User: A methionine on an acidic loop marks the binding site on my target, a DUF6894 family protein from Sphingomonadales. How does my nanobody meet it?

Target: MAFASLASGLKTRAPPPRGRSRIMPLYFFDTRDNDDFIEDDMGLDFPNLEAVKVEAARSLAELARDVIPGSVKHRLAVEVRDALGPVLRAMMTFEAVILRTA

Starting nanobody: QVQLVESGGGLVQAGGSLRLSCVVSGSISRAPNMGWYRQAPGKQRELVAAIHFGFLTNYVDSVKGRFTISKDNAKKTVYLQMNSLKPEDTADYFCNLKDFSTGGDAVWGQGTQVTVSS

Folding the sequences together gives this model.
């Protein structure tokens, strides 16, 4: 979609599809693990912000399952943005403190 | 080192079906972000379908209802089931992956050609 540069309604557009007259907004789910960052350049369609909140939380849980078994400290985030900019940030911190030392 | 190998392309008549496969080799997380892109002659490469976190899917409008992206974690393989193929679907199809193990940089396969005749 040409969100950049082009005036709304300026281009020749097909009519909205029948039955579903609306295009779902596109959201991008960037992820962080400490200083590591993955930018989402693909995007995901969601009907509204409530659906985005639910999926960001679920995605954060899946991220945690992938990365936590490897070190004792993780600051994890799912950072969601749309065409207008940042939308929400879901975060968690994992820390394991070893209490038995020599 | 992470590598992607696509297969399943070929020549098919309009209305037919193909299933593309993208096999991942190398060490990746359990749920990398993966997608299929295509490039027709004289056109820019475009996203066709994506799967995030192993379960969240998205499609370009022109393929919704006809194409399905899926994955098999045990085989480290992502599929694109393409039904009701149209001549406009003719393109080179490329698999793409982003993961923390690749530093967040995209890894691309070599592509597989799909030709749909009318």

Expert: The nanobody's Tyr37, Leu47, Ala50 and His52 surround that residue, target Met42. Nearby, CDR2 also reaches a target helix, and CDR3 lies against a strand. Numbering runs sequentially along each chain, not by an antibody scheme. All structures and outcomes here are computed, and none is measured.

User: How would binding shift if the nanobody took on Phe100 to Ile?

Expert: It is predicted to weaken, so Phe100 stays. This CDR3 ring spans target Thr31 through Asp33, Asp36 through Ile38, and Leu63. The smaller, branched isoleucine reaches only Asp33 and Ile38, and may give up that coverage without offering anything to the polar surroundings.

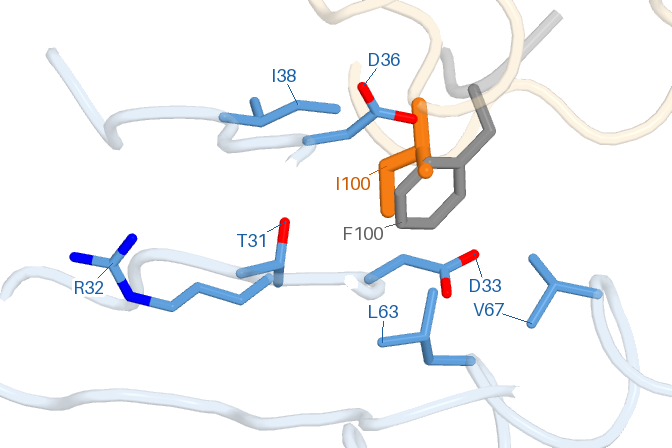
Phe100 to Ile near target Thr31, Asp33, Ile38 and Leu63, with the old side chain gray, the new one orange and target residues blue. Here and below, any dashes link polar atoms that lie close in one sampled model; the discussion ignores those that don't recur across predictions.

User: Is Arg30 to Glu harmful or helpful to the complex?

Expert: Neither; the prediction is roughly neutral. The change removes a positive CDR1 charge close to target Arg65, and the backbone of Glu30 hydrogen-bonds to target Asp66. Binder Tyr37 also gains a hydrogen bond to target Asp41. None of this adds up to an advantage, so the parent sequence, the best so far, stands.

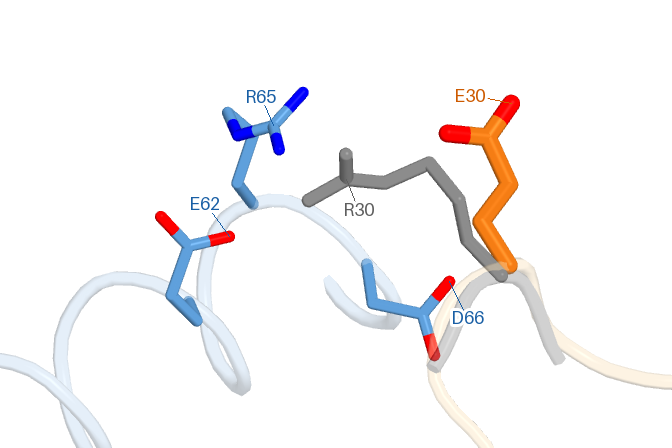
Arg30 to Glu beside target Glu62, Arg65 and Asp66.

User: Is Phe55 to Lys a favourable change?

Expert: Yes, it is predicted to be favourable, and this candidate becomes the parent sequence. In CDR2, Phe55 rests against target Arg58 and Glu62, which lysine only grazes, while binder Tyr37 gains a hydrogen bond to target Asp41. A flexible, positive side chain may suit this largely acidic surface better than a hydrophobic ring.

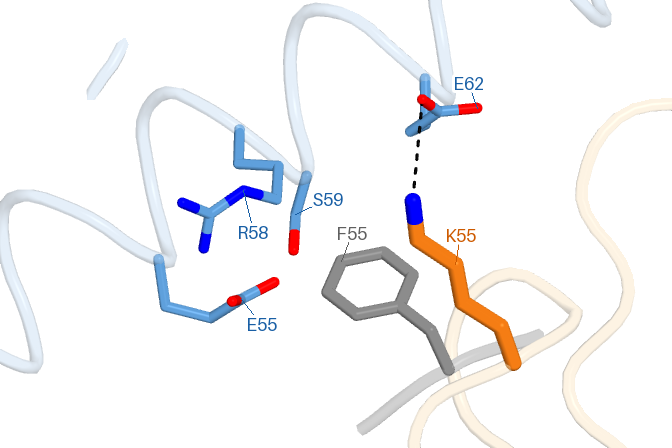
Phe55 to Lys beside target Glu55, Arg58, Ser59 and Glu62.

User: What's the likely effect of Leu56 to Gln together with Asn58 to Lys?

Expert: A predicted gain in binding, and both CDR2 changes carry forward. Gln56 keeps leucine's contacts with target Leu44 and Glu55 and adds Phe46. Asn58 touches target Met42 and hydrogen-bonds to the Gly43 backbone, whereas lysine lies against target Leu26 and Leu44 and forms a salt bridge with Asp45, which binder Lys64 gives up. Neither change can take the credit alone.

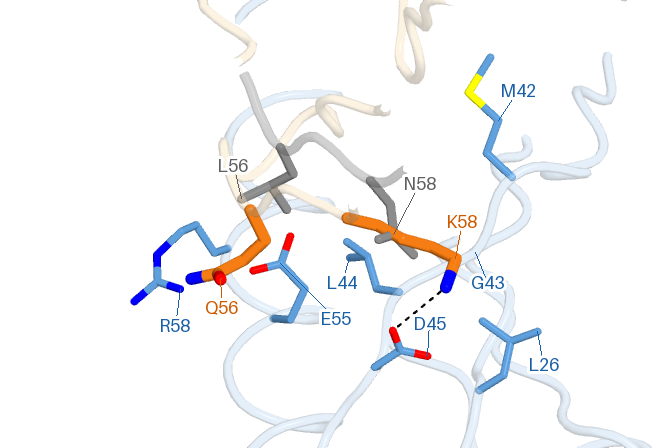
Leu56 to Gln and Asn58 to Lys among target Leu26, Leu44, Asp45 and Glu55.

User: Were the binder to carry Lys58 to Arg, how would it fare?

Expert: Better than the parent sequence in the prediction, so arginine is kept. It retains the contacts with target Leu26 and Leu44 and the Asp45 salt bridge, and adds packing against Asp45 and a hydrogen bond to the Met42 backbone. Its broad guanidinium group plausibly engages more of this loop than lysine's amine can.

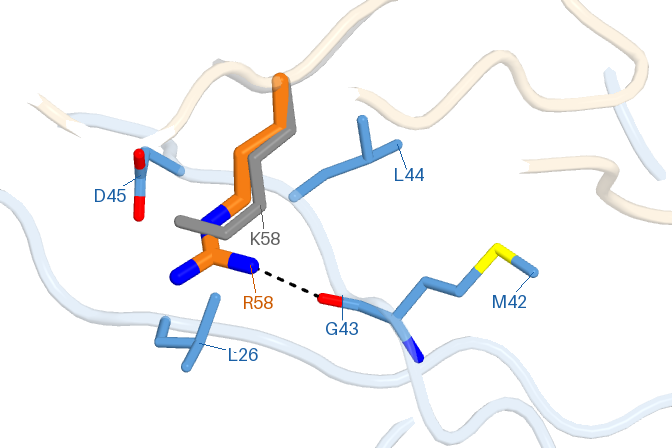
Lys58 to Arg beside target Leu26, Met42, Leu44 and Asp45.

User: How would binding shift with Phe100 to Leu?

Expert: It is expected to weaken, and the candidate is dropped. Phenylalanine touches target Thr31, Asp33, Asp36, Ile38 and Leu63, while leucine holds only Ile38. As with isoleucine, a smaller, purely hydrophobic side chain seems a poor trade here.

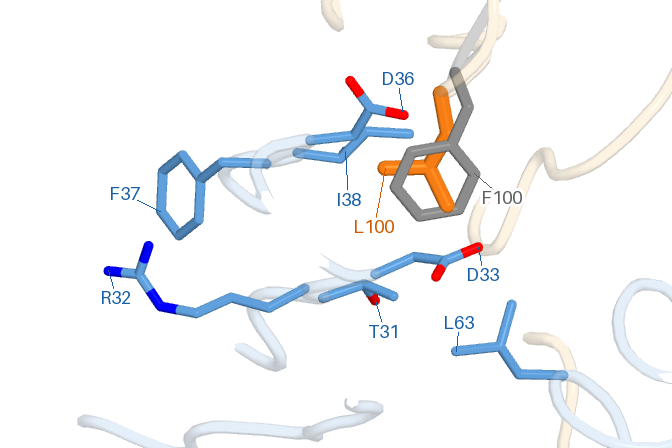
Phe100 to Leu near target Thr31, Asp36, Ile38 and Leu63.

User: Does Gly54 to Tyr harm or help the complex?

Expert: It is predicted to harm it, so glycine stays. This CDR2 glycine only skims Glu55, Arg58 and Ser59 on the target helix. Tyrosine settles against target Arg58 and Glu62, but binder Pro32 loses target Thr31 and Ile38. The added bulk may disturb how the neighbouring loop sits.

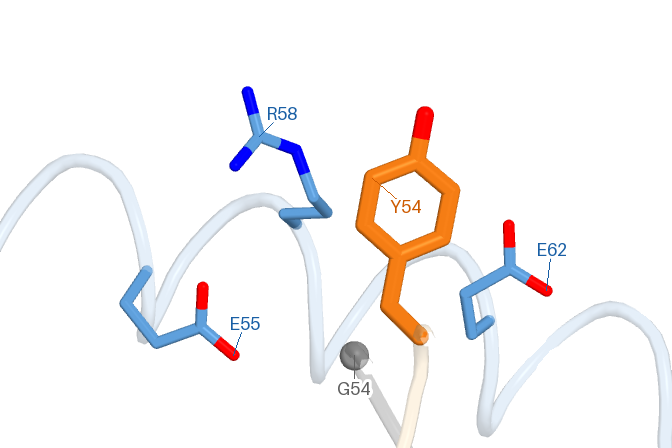
Gly54 to Tyr beside target Glu55, Arg58 and Glu62.

User: Would Gly54 to Arg be favourable for binding?

Expert: No, the prediction is strongly unfavourable, and the parent sequence stands. Where glycine makes little contact, arginine forms salt bridges with target Glu55 and Glu62, but it also approaches the positive target Arg58, and binder Pro32 again loses target Thr31. Both replacements suggest that glycine's small size or backbone freedom matters more than extra contacts.

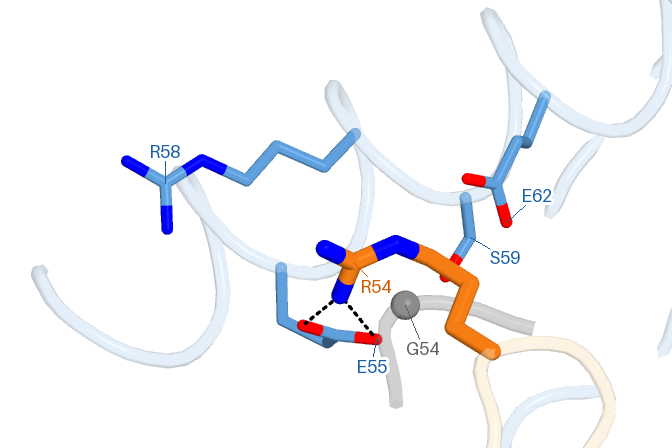
Gly54 to Arg beside target Glu55, Arg58, Ser59 and Glu62.

User: What effect is Arg30 to Ser likely to have?

Expert: A gain in predicted binding, making this the parent sequence. Arginine hardly reaches target Asp66, whereas serine sits against it and hydrogen-bonds to it. Binder His52 also gains a hydrogen bond to target Ser59. Since glutamate brings no gain, the benefit may come from a small, neutral side chain more than from simply removing arginine.

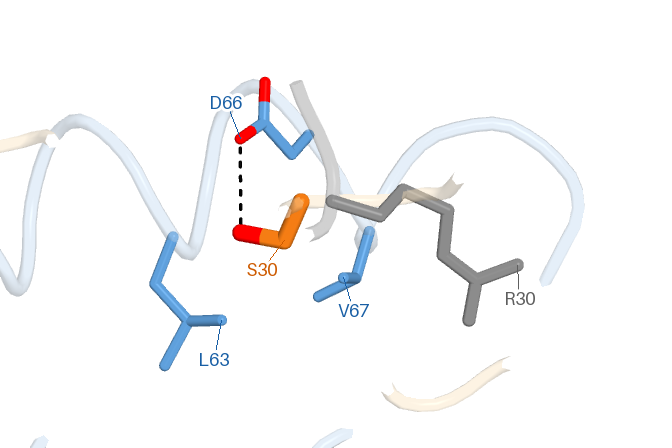
Arg30 to Ser beside target Leu63, Asp66 and Val67.

User: How would a candidate with Pro32 to Ile and Phe100 to Tyr fare against the parent sequence?

Expert: Worse, by prediction, so neither is kept. In CDR1, Pro32 rests on target Thr31 and Ile38, while isoleucine finds no lasting contact. Tyr100 keeps much of phenylalanine's packing and adds hydrogen bonds to target Thr31 and the Arg32 backbone. Binder His52 also trades target Phe29 and Glu55 for Asp40 and Gly43. The loss cannot be assigned to either change alone.

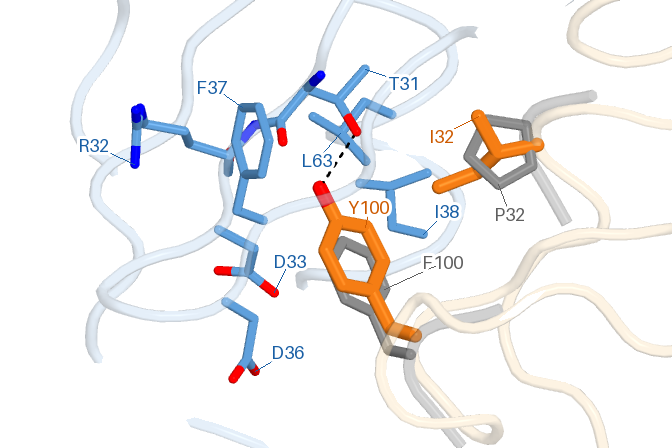
Pro32 to Ile and Phe100 to Tyr near target Thr31, Arg32 and Ile38, with the old binder laid onto the new pose.

User: How would binding shift if the binder took on Phe100 to Gln?

Expert: It is predicted to strengthen, and Gln100 carries forward. The contacts don't explain this: of the ring's broad footprint, glutamine keeps only target Asp36 and Ile38, and the hydrogen bonds from binder Ser30 to target Asp66 and binder His52 to target Glu55 disappear. A polar amide may suit this aspartate-rich patch in a way that isoleucine and leucine do not.

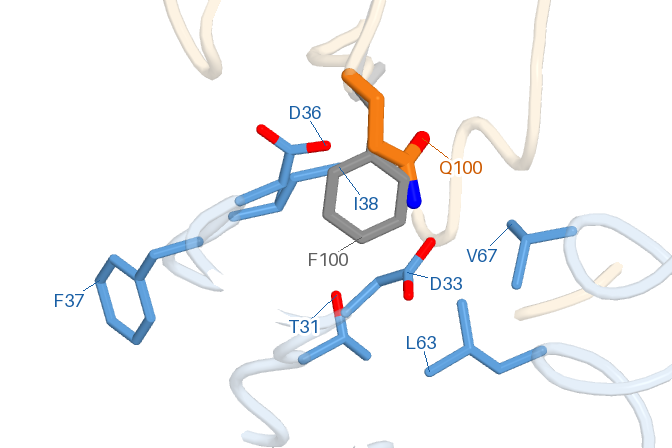
Phe100 to Gln near target Asp33, Asp36, Ile38 and Leu63.

User: Is changing the binder's Arg58 to Thr harmful or helpful?

Expert: Very harmful in the prediction, so arginine stays. In the parent sequence it lies along target Leu26, Leu44 and Asp45 and hydrogen-bonds to the backbones of Met42 and Gly43. The threonine candidate cannot be placed reliably on the target, so its contacts are unknown, but threonine is probably too short to do the same job.

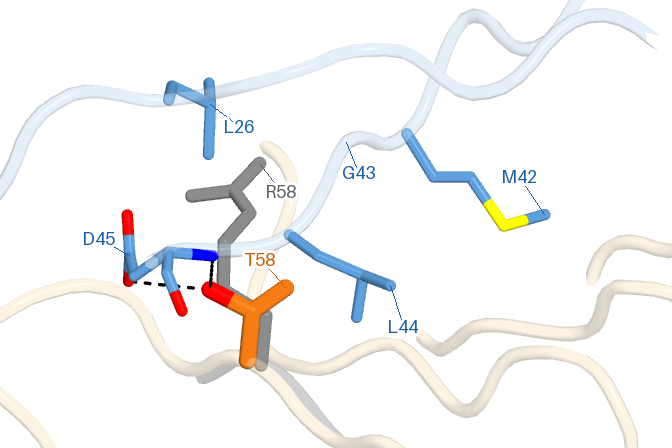
Binder Arg58 to Thr with target Leu26, Met42, Gly43, Leu44 and Asp45.

User: Is Asp99 to Lys a favourable change?

Expert: No, predicted binding is far worse, and Asp99 remains. This CDR3 aspartate only brushes target Ile38. Lysine packs against it, but binder Asn33 loses target Asp40 and Met42, and binder Asn96 also loses Met42. Although a positive charge looks apt for an acidic site, here it seems to unsettle the arrangement around the methionine.

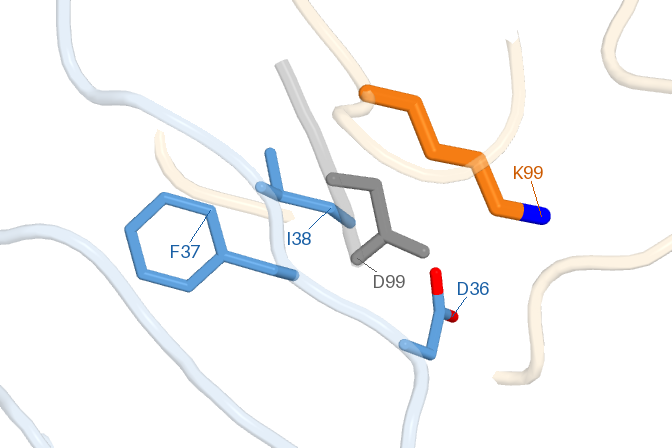
Asp99 to Lys near target Asp36, Phe37 and Ile38, with the old binder laid onto the new pose.

User: What's the likely effect of Pro32 to Gly?

Expert: A large predicted loss in binding, so proline is retained. Glycine gives up proline's packing on target Thr31 and Ile38, and the adjacent binder Asn33 loses its hydrogen bond to target Asp40. New CDR1 contacts with target Asp66 do not compensate. Proline's ring may supply both a nonpolar surface and a rigid loop shape.

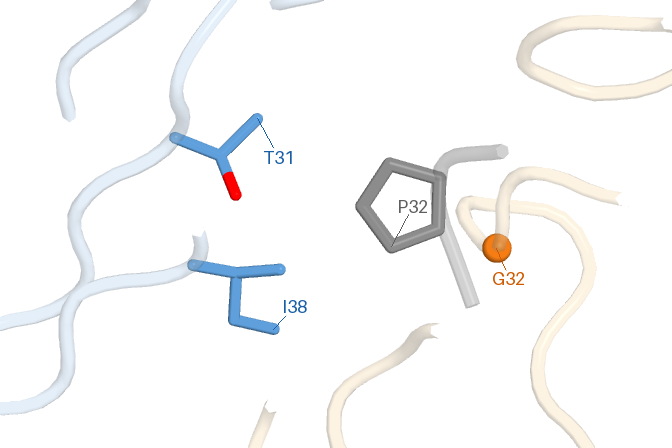
Pro32 to Gly beside target Thr31 and Ile38.

User: Were the binder to carry Arg58 to Gln, how would it compare with the parent sequence?

Expert: It is predicted to fare far worse and is set aside. No dependable bound structure emerges to compare with arginine's hold on target Leu26 and the loop from Met42 to Asp45. Glutamine can donate hydrogen bonds but, like threonine, is shorter and uncharged, which suggests that reach, charge or both matter.

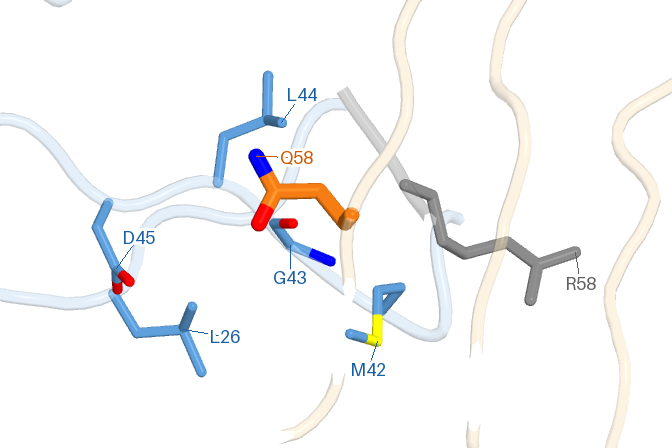
Binder Arg58 to Gln with target Leu26, Met42, Gly43, Leu44 and Asp45.

User: How would binding shift with Pro32 to Val plus Asp99 to Gly?

Expert: It is expected to weaken sharply, so neither carries forward. Valine fails to keep proline's contacts with target Thr31 and Ile38. Gly99, like aspartate, scarcely meets target Ile38, and binder Gln100 loses target Asp36. Losing proline is a plausible cause, but the glycine may contribute too.

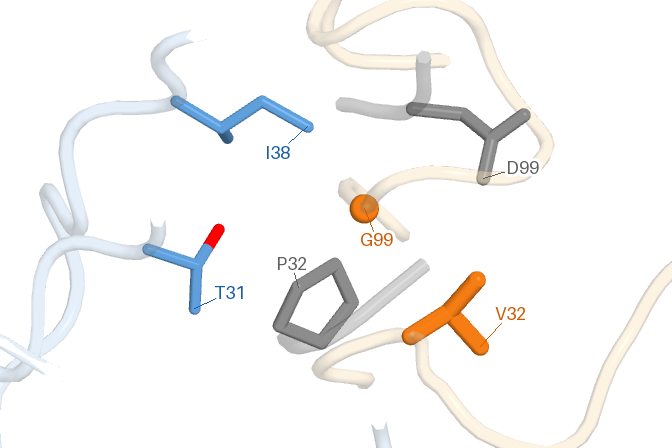
Pro32 to Val and Asp99 to Gly beside target Thr31 and Ile38.

User: Is Pro32 to Arg with Ala50 to Lys harmful or helpful?

Expert: Very harmful, as modelled, and the parent sequence stands. Arginine trades proline's packing on target Thr31 and Ile38 for a salt bridge with Asp66. In CDR2, Lys50 keeps alanine's contact with target Met42, reaches Gly43 and Leu44, and forms a salt bridge with Asp40, which loses its hydrogen bond to binder Asn33. The new charge pairs apparently cannot repay what is displaced, though the two changes' effects cannot be separated.

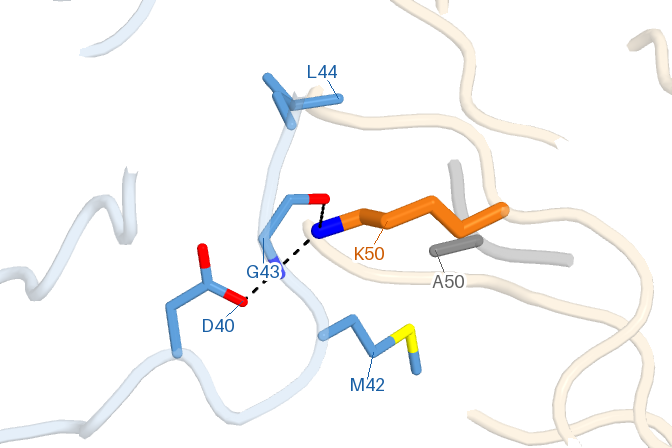
Ala50 to Lys beside target Asp40, Met42, Gly43 and Leu44.

User: Which candidate is best overall?

Expert: The one combining Arg30 to Ser, Phe55 to Lys, Leu56 to Gln, Asn58 to Arg and Phe100 to Gln. It is predicted to bind far better than the starting nanobody, with a confidently modelled interface.

Final nanobody: QVQLVESGGGLVQAGGSLRLSCVVSGSISSAPNMGWYRQAPGKQRELVAAIHFGKQTRYVDSVKGRFTISKDNAKKTVYLQMNSLKPEDTADYFCNLKDQSTGGDAVWGQGTQVTVSS

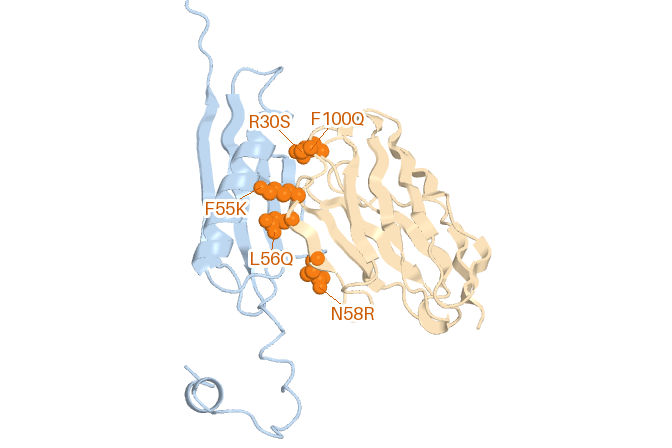
The whole final complex, with the target pale blue, the binder pale orange and the side chains that differ from the start as orange spheres.

User: What does this target want from a binder?

Expert: The predictions favour enclosing target Met42, here with binder Asn33, Tyr37, Leu47, Ala50 and Asn96, and holding its loop with long, positive side chains. Arginine does best of those tried at binder position 58, combining packing with hydrogen bonds to the target backbone. Binder Lys98 pairs with target Asp41, and the rings of binder His52 and Phe53 span strand and helix, though these three are never varied.

Elsewhere on the binder, the predictions favour proline at 32 against target Thr31 and Ile38, glycine at 54 and aspartate at 99. They also favour polar side chains around these: a small serine at 30, lysine at 55, glutamine at 100 and, with support only from a paired change, glutamine at 56. They argue against shortening binder Arg58, replacing Pro32, adding bulk at 54, placing isoleucine or leucine at 100, or adding positive charge merely because the site is acidic.